Client: The target is a DUF1569 domain-containing protein from a Flavobacteriales bacterium.

Target sequence: MRTLLQPSDYEYVLTRLNALKGSQTRLWGTMTVGQMLQHCRRQVEMALGEIPTKPMFPRPIQWLSKITFGYYIPWSKNLVTAPEMVAKDDVAFDAEHEQLISIISKFMESDEFHPHPIFGHLTKEDWGLIIYKHLDHHLRQFGT

Starting antibody Fv, numbered sequentially along each chain: VH: QVQLLESGAELARPGASVKLSCKASGYVFTYYPMQWVRQRPGQGLEWIGAIYPRDGKTRYSQKFKGKATLTADTSSSTASMQLSSLASEDSAVYYCARGGKAIAYWGQGTSVTVSS VL: DIQMTQSPSSLSASLGGKVTITCKANQDIRNNLAWYQHKPGKGPRLLIYYAKYLDSGISSRFSGSGSGRDYSFSISNLEPEDAATYYCLQAYRNQFTFGGGTKLEIK

Computed backbone of the complex, before any changes:
């Protein structure tokens, strides 16, 4: 499995992010590229505790969701997202691009994380896998 | 290519303050934190602190709280460190370095000499 | 504050050999540890991120392992270019601490 903690995987994600253009069009779903960047940014902010969150599920379901959807099951093109990660309208591509890359670099230096609303308590290794999977999913959504 | 241009050598008296600067080029300044590290003569590396230029948030080593103050000016892509209440043990080479994945790109260092 | 005890402080080894350097933290740092190579006149170079992940472009002769408080770094098939000072860096709880360093000489 690929992870942000692997330097080559991290660099691959950055290369793909830097290849995006404000005019980039999606291959599926309903988001603009700016909204996709904001959506990804909010997930990383959630990891760092910069967005308040609450659990969506009881602890046994959080654990099962982590094992199934976090690690082993490929994400679907229209996967349900937590309310805190839903992108807002009226987003600027350049600002969200800057904010996303900045918050990823902060994640790479951080070791204190807050529970995921779907998956519950996650280690840095867990977050590294999940954030990579999330970024990769949406980068493929926009053809990168 | 990433370049970090540090300010020139400083000579100071005990009790004085100095401000060191680090001008970044070759990357988007707000994308990555700026780290500060020192090396005293004959000693290993000591981490001082870091600043995230995008939001101005800082982190400090406990040893350097109250000694070092980190700032960043995004309009000039310049990170700065003010060292206060200088003592002889503050004589060292001070480095700025770009963070992120790790501390990867280092300036050449600024010598600070504290003498009476 | 988190303290790192790096050992040995210096080490001499033969070409083609293998060396191992250790870092011990005074508390669990949950794999938040990096390894650096530092040569005179150059900035430090990252070798290993998060205790075990090799940085891009770094030879597989370098490896890292460990968990909790105890971490190890090894260089196999030593080459002359491996002569340097090596540092661990812990990054737990948004605080960084370097180990004391290990000077490696190749004889």
């Amino acid at each position: 499995m690929r992870t942000l903690l692997q330097p080559s995987d991290y660099e691959y994600v950055l290369t793909r992010l830097n290849a995006l253009k404000g005019s980039q069009t999606r291959l599926w779903g309903t988001m603009t590229v700016g909204q996709m960047l904001q959506h990804c940014r909010r997930q990383v902010e959630m990891a760092l505790g910069e967005i308040p969150t609450k659990p969506m599920f009881p602890r046994p379901i959080q654990w099962l969701s982590k094992i199934t959807f976090g690690y082993y099951i490929p994400w679907s093109k229209n996967l349900v997202t937590a309310p805190e990660m839903v992108a807002k309208d009226d987003v600027a591509f350049d600002a969200e691009h800057e904010q996303l890359i900045s918050i990823i670099s902060k994640f790479m230096e951080s070791d204190e994380f807050h529970p995921h609303p779907i998956f519950g308590h996650l280690t840095k290794e867990d977050w590294g896998l999940i954030i990579y999977k999330h970024l990769d999913h949406h980068l493929r959504q926009f053809g990168t | 290519q990433v370049q970090l241009l540090e300010s020139g050598a400083e000579l100071a008296r005990p009790g004085a303050s100095v401000k060191l600067s680090c001008k970044a080029s070759g990357y988007v300044f707000t994308y990555y934190p700026m780290q500060w590290v020192r090396q005293r003569p004959g000693q290993g590396l000591e981490w001082i602190g870091a600043i995230y230029p995008r939001d101005g948030k800082t982190r400090y080593s406990q040893k350097f709280k109250g000694k070092a103050t980190l700032t960043a000016d995004t309009s000039s892509s310049t990170a700065s460190m003010q060292l206060s209440s200088l003592a002889s043990e503050d004589s060292a080479v001070y480095y700025c370095a770009r963070g992120g994945k790790a501390i990867a790109y280092w300036g050449q260092g600024t010598s600070v000499t504290v003498s009476s | 504050d988190i303290q790192m005890t790096q050992s040995p402080s210096s080490l001499s080894a033969s070409l083609g050999g293998k060396v191992t350097i250790t870092c011990k933290a005074n508390q669990d740092i949950r794999n938040n540890l990096a390894w650096y190579q530092h040569k005179p006149g150059k900035g430090p170079r990252l070798l290993i991120y998060y205790a075990k992940y090799l940085d891009s472009g770094i030879s597989s002769r370098f490896s890292g392992s460990g968990s909790g408080r105890d971490y190890s770094f090894s260089i196999s098939n030593l080459e002359p270019e491996d002569a340097a000072t090596y540092y661990c860096l812990q990054a737990y709880r948004n605080q960084f601490t370097f180990g004391g360093g290990t000077k490696l000489e190749i004889k």

Consultant: All structures and binding changes here are a model's predictions for each variant, not measurements.

Client: The first trial puts light Y92F into the starting design, our reference. What happens?

Consultant: Predicted binding stays about level, so the reference stands. Phenylalanine rests against target D111 just as tyrosine does, suggesting that the hydroxyl adds little at this CDR-L3 position.

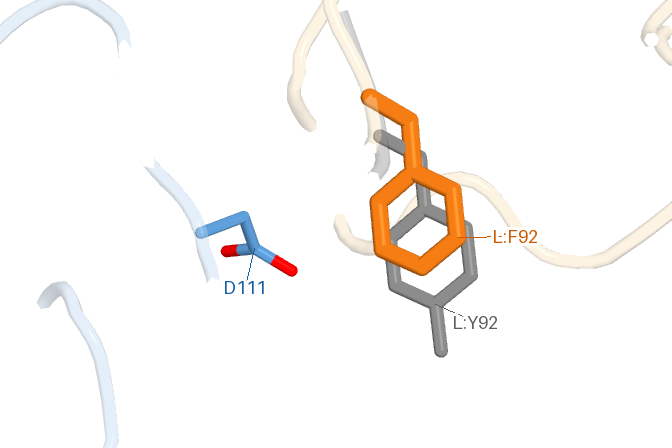
Light Y92F beside target D111, with the old side chain gray, the new one orange and the target's residues blue. Each close-up shows one of several predicted models, with close polar atoms joined by dashes; the text counts only contacts that most of the models share.

Client: And a larger ring there, light Y92W?

Consultant: It makes no real difference in silico and is not kept. Tryptophan also lies against target D111, while some nearby contacts drop out, including the salt bridge from light R30 to that aspartate. All three aromatics seem to serve about equally.

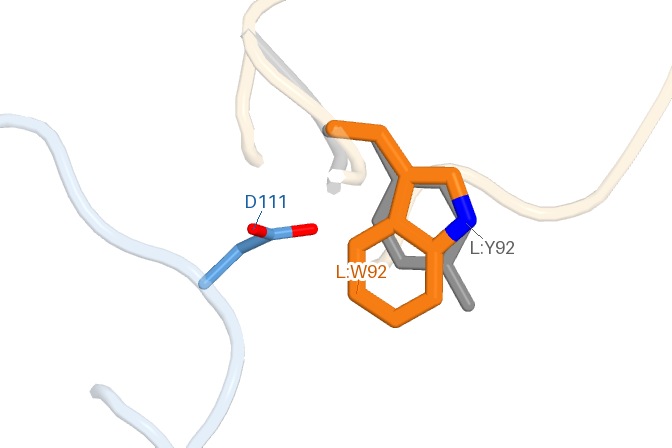
Light Y92W beside target D111.

Client: What does light F96Y do?

Consultant: It is expected neither to help nor to hurt, and the reference stays. This CDR-L3 phenylalanine only grazes target E109, whereas tyrosine hydrogen-bonds to it. The salt bridge between light R30 and target D111 disappears, which may offset the new bond.

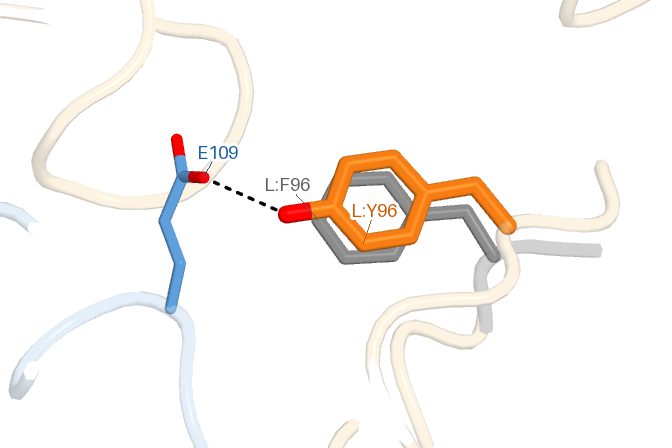
Light F96Y beside target E109.

Client: How about light Y53Q/F96L?

Consultant: That is a large predicted loss, and the pair is dropped. In the reference, light Y53 in CDR-L2 sits against target L5 and Q6, while light F96 hardly reaches the target. The variant cannot be placed reliably, so there are no new contacts to read. Losing the light Y53 ring is a plausible cause, but the two substitutions cannot be separated.

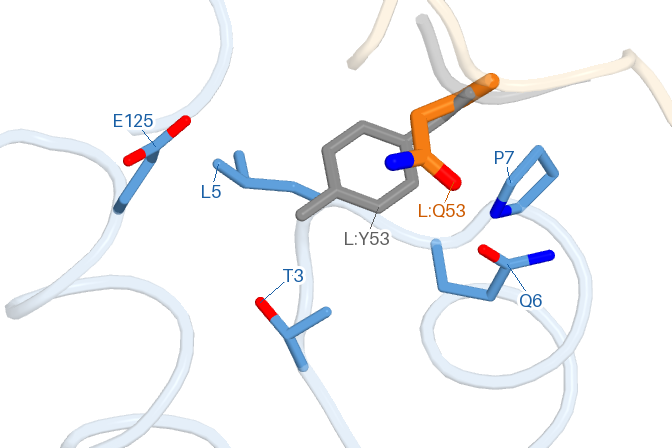
Light Y53Q with target T3, L5, Q6, P7 and E125.

Client: What comes of heavy Y32F/P33R, in CDR-H1?

Consultant: The pair outperforms the starting design in silico and becomes the reference. Heavy Y32 leans on target S105, whereas phenylalanine settles against the helix bearing target E11 and L14. Heavy P33 only brushes target S105 and E109; the long, positive arginine hydrogen-bonds to the serine and forms a salt bridge with the glutamate.

Elsewhere, heavy R98 gains a salt bridge to target E11, and heavy T30, Y31 and Q35 each lose a hydrogen bond. Both new side chains suit their surroundings, but this trial alone cannot divide the credit.

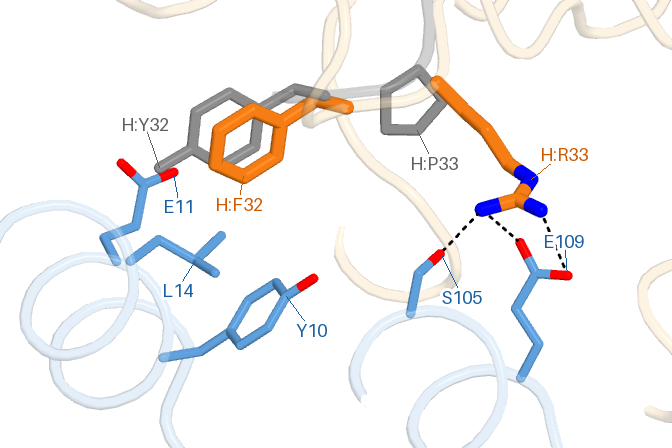
Heavy Y32F/P33R with target Y10, E11, L14, S105 and E109, the old binder overlaid on the new pose.

Client: On that background, what about light N94R?

Consultant: It is expected to hurt, so asparagine stays. Light N94, in CDR-L3, fits against target E109 and hydrogen-bonds to its backbone, while arginine merely skims target K106, E109 and S110. The salt bridge from heavy R98 to target E11 also goes. A short polar side chain probably suits this spot better than a long charged one.

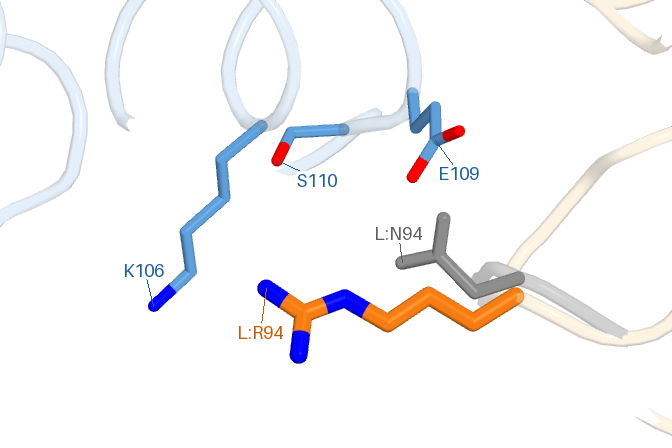
Light N94R with target K106, E109 and S110, the old binder overlaid on the new pose.

Client: What if heavy F32Y restores the tyrosine?

Consultant: The reversal underperforms in silico, and phenylalanine is retained. The ring leaves target E11 and L14 and returns to target S105, while heavy R98 loses its salt bridge to target E11. Since heavy R33 is still present, this isolates a benefit of heavy F32. Lacking a hydroxyl likely lets the ring sit more comfortably against the target's nonpolar leucine.

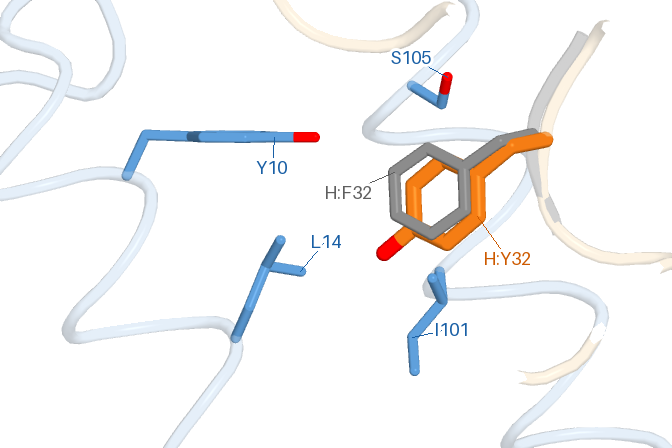
Heavy F32Y with target Y10, L14, I101 and S105, the old binder overlaid on the new pose.

Client: How does light Y50R fare?

Consultant: It underperforms badly in silico and is discarded. Light Y50, in CDR-L2, lies across target L5, K124 and E125. Arginine gives up that packing and puts a positive charge near target K124. The pose shifts, and heavy F32 comes away from target L14. Repulsion and lost packing probably both contribute.

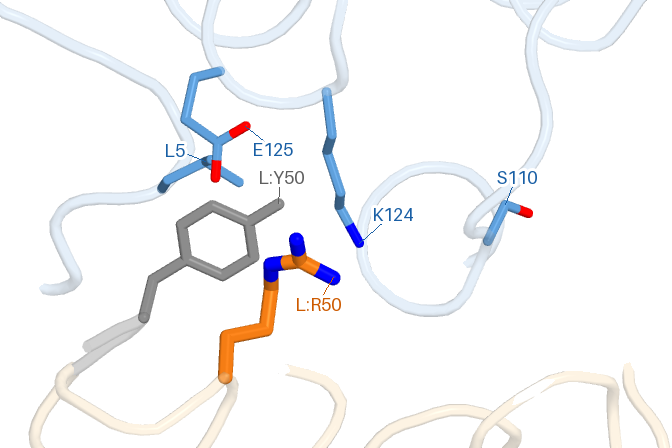
Light Y50R with target L5, S110, K124 and E125.

Client: And light Y53N/R93Y?

Consultant: The predicted loss is large, so the reference holds. There, light Y53 contacts target T3 and L5 and hydrogen-bonds to target E125, while the backbone of light R93 bonds to target D111. The variant has no dependable pose. Once again a smaller polar residue at light 53 accompanies a steep drop, which suggests the ring matters, though a second substitution clouds both cases.

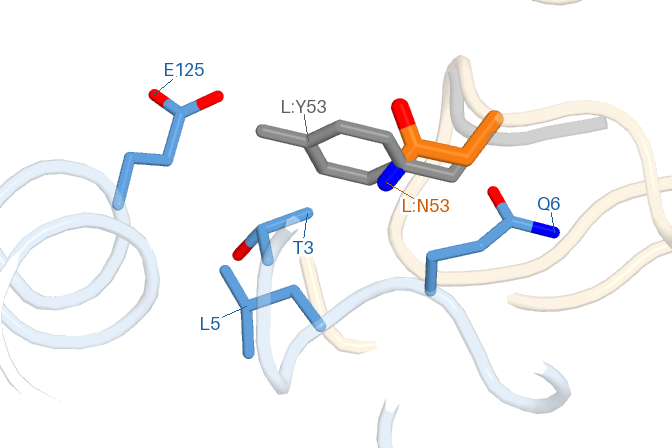
Light Y53N with target T3, L5, Q6 and E125, the variant overlaid on the earlier design's pose.

Client: What about light Y49W, in the framework?

Consultant: It roughly matches the reference in silico and is not adopted. Tyrosine rests on target L5 and P7. Tryptophan keeps both, reaches target M108 and hydrogen-bonds to the backbone of target L5. However, heavy F32 loses target L14 and heavy R98 loses its salt bridge, so the changes may cancel.

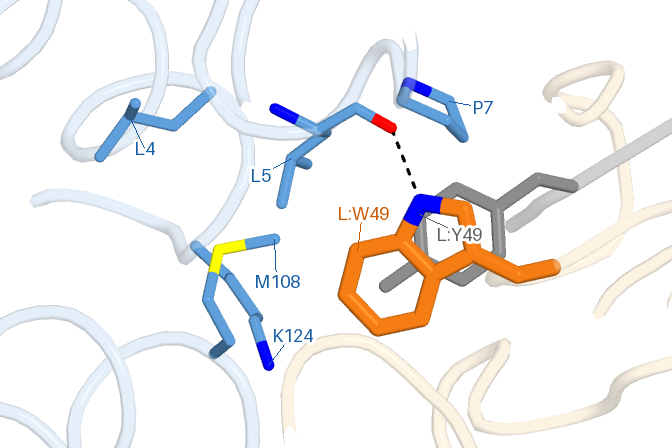
Light Y49W with target L4, L5, P7, M108 and K124.

Client: What is the effect of light D55N?

Consultant: It brings a predicted gain, and this variant becomes the reference. The local contacts do not explain why, since either CDR-L2 residue only grazes target Q6 and P7. Farther away, heavy Y52 gains a hydrogen bond to target S105 and heavy Y105 gains one to target E11, while heavy K101 loses one to the backbone of target E109. Removing a negative charge may suit this acidic surface; in the starting design, light D55 sits close to target E11.

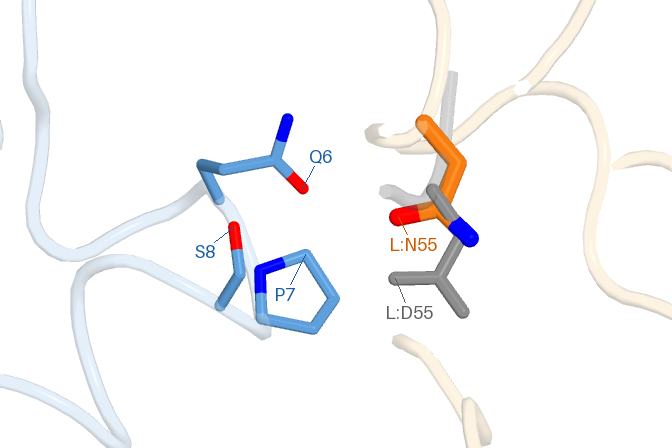
Light D55N with target Q6, P7 and S8.

Client: From there, what does light Y49R do?

Consultant: It is expected to hurt severely, and tyrosine stays. Light Y49 spans target L5, Q6 and P7, but arginine keeps only the proline. Across the interface, heavy Y31 loses target L14 and N18. Given that tryptophan is tolerated, this stretch of the target appears to prefer a broad aromatic face to a flexible, charged chain.

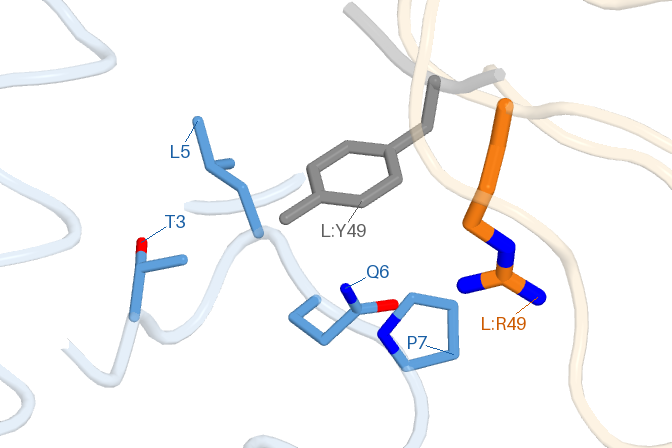
Light Y49R with target T3, L5, Q6 and P7.

Client: How does heavy T30A/R33F compare?

Consultant: This pair underperforms the reference in silico and is set aside. Heavy position 30 has no consistent target contact before or after. Phenylalanine at heavy 33 still touches target E109, but cannot supply arginine's salt bridge to it or the hydrogen bond to target S105. That is the likelier cause, although heavy Y31 also loses target L14 and N18, and the alanine could play a part.

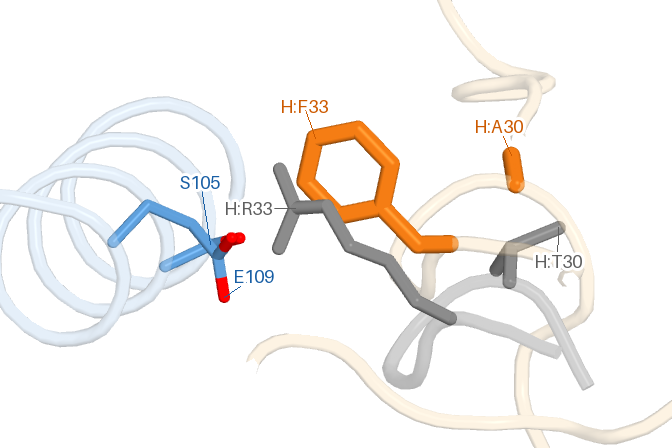
Heavy T30A/R33F with target S105 and E109.

Client: What about heavy G100Y together with light R30G?

Consultant: There is no clear predicted gain or loss, so neither is kept. In CDR-H3, a glycine with no lasting contact becomes a tyrosine lying against target Y10, S105, M108 and E109. In CDR-L1, removing arginine costs a hydrogen bond to the backbone of target D111 and a salt bridge to target E112. Heavy R33 also loses its bond to target S105. The substitutions may offset each other, or each may matter little.

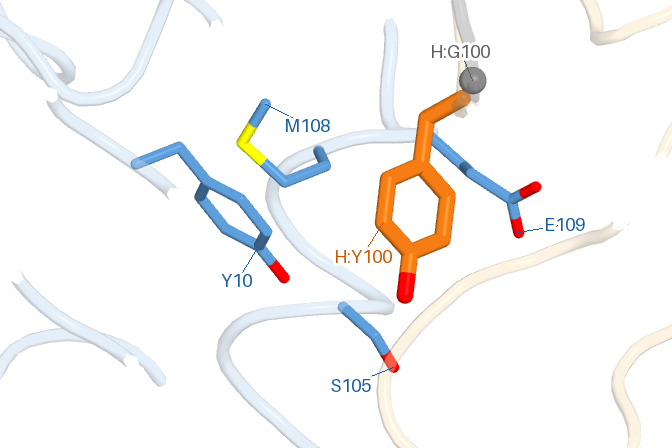
Heavy G100Y with target Y10, S105, M108 and E109.

Client: And heavy R33V with light R93G?

Consultant: Together they give a predicted loss, leaving the reference in place. Valine at heavy 33 keeps none of arginine's contacts with target S105 and E109. Glycine at light 93 preserves the backbone hydrogen bond to target D111, which needs no side chain, but forfeits the salt bridge to target E112. Heavy Y31 again loses target L14 and N18. This fits a role for heavy R33 without isolating it.

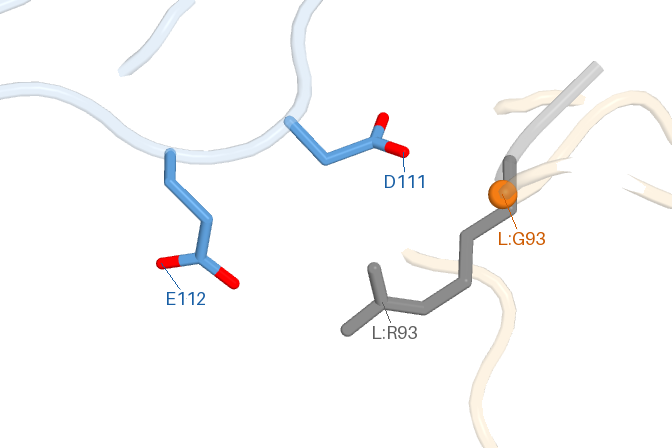
Light R93G with target D111 and E112.

Client: What happens with heavy R98L and light Y50L?

Consultant: They come out about even in silico and are not carried forward. Leucine at heavy 98, in CDR-H3, gives up the salt bridge to target E11, so that bridge looks dispensable. Leucine at light 50 keeps tyrosine's packing against target L5 and E125. Set beside the arginine result there, this suggests that light 50 needs an uncharged packing surface, which does not have to be aromatic.

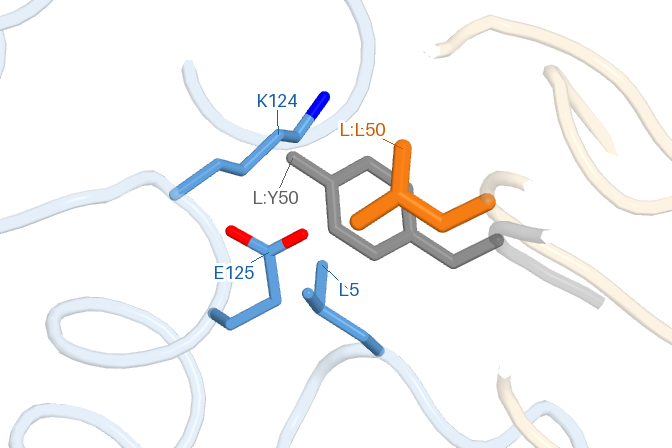
Light Y50L with target L5, K124 and E125.

Client: And heavy R98Y by itself?

Consultant: Expected binding is essentially unchanged, so arginine remains. Tyrosine replaces the salt bridge to target E11 with a hydrogen bond and packing against the same residue. Heavy R33 and Y52 lose their bonds to target S105, and heavy Y52 picks up target E109. A positive charge at heavy 98 again seems optional.

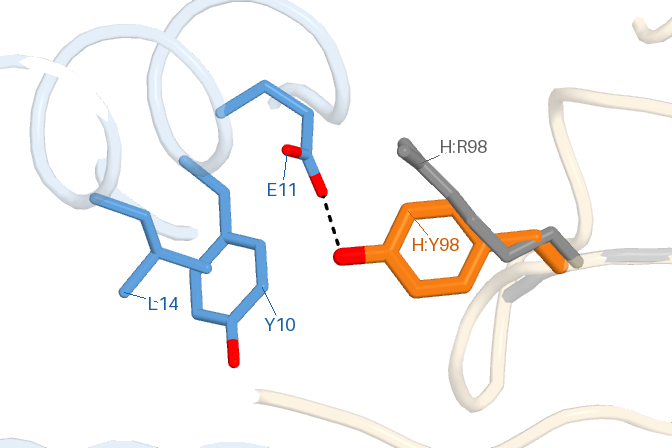
Heavy R98Y with target Y10, E11 and L14.

Client: Which design is best overall?

Consultant: The one carrying heavy Y32F/P33R and light D55N. It outperforms the start by a wide margin in silico, and its interface is predicted with confidence.

Final sequence: VH: QVQLLESGAELARPGASVKLSCKASGYVFTYFRMQWVRQRPGQGLEWIGAIYPRDGKTRYSQKFKGKATLTADTSSSTASMQLSSLASEDSAVYYCARGGKAIAYWGQGTSVTVSS VL: DIQMTQSPSSLSASLGGKVTITCKANQDIRNNLAWYQHKPGKGPRLLIYYAKYLNSGISSRFSGSGSGRDYSFSISNLEPEDAATYYCLQAYRNQFTFGGGTKLEIK

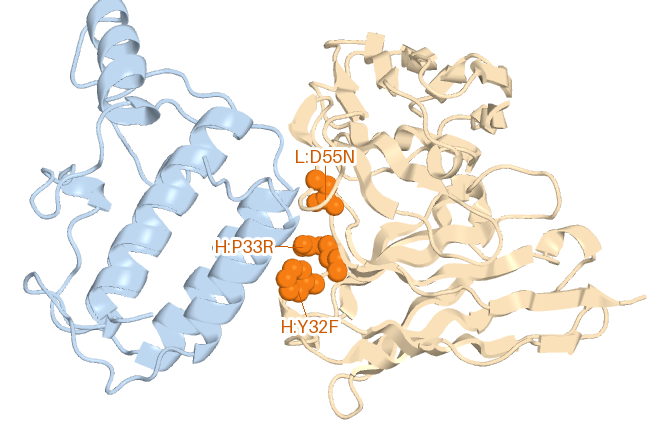
The whole final complex, with the target pale blue, the binder pale orange and the side chains that differ from the start as orange spheres.

Client: So what does this target want from a binder?

Consultant: The predictions favor nonpolar packing around target L14 and L5, with polar or positive partners for the acidic stretch from target E109 to E112. On the heavy chain, that means phenylalanine rather than tyrosine at 32, against target Y10, E11 and L14. It probably also means arginine at heavy 33, reaching target S105 and E109, though that evidence comes only from paired substitutions.

On the light chain, they favor an aromatic at 49, an uncharged packing residue such as tyrosine or leucine at 50, and probably tyrosine at 53, together covering target L5 to P7 and E125. Asparagine is preferred over aspartate at light 55, and over arginine at light 94, where it bonds to the backbone of target E109. Light 92 and 96 and heavy 98 tolerate some variation, and extra contacts alone do not ensure a predicted gain.

What the predictions advise against is arginine at light 49, 50 or 94, even though the site is acidic, and restoring the negative charge at light 55. With less certainty, they also disfavor a small polar residue at light 53 and a nonpolar one at heavy 33.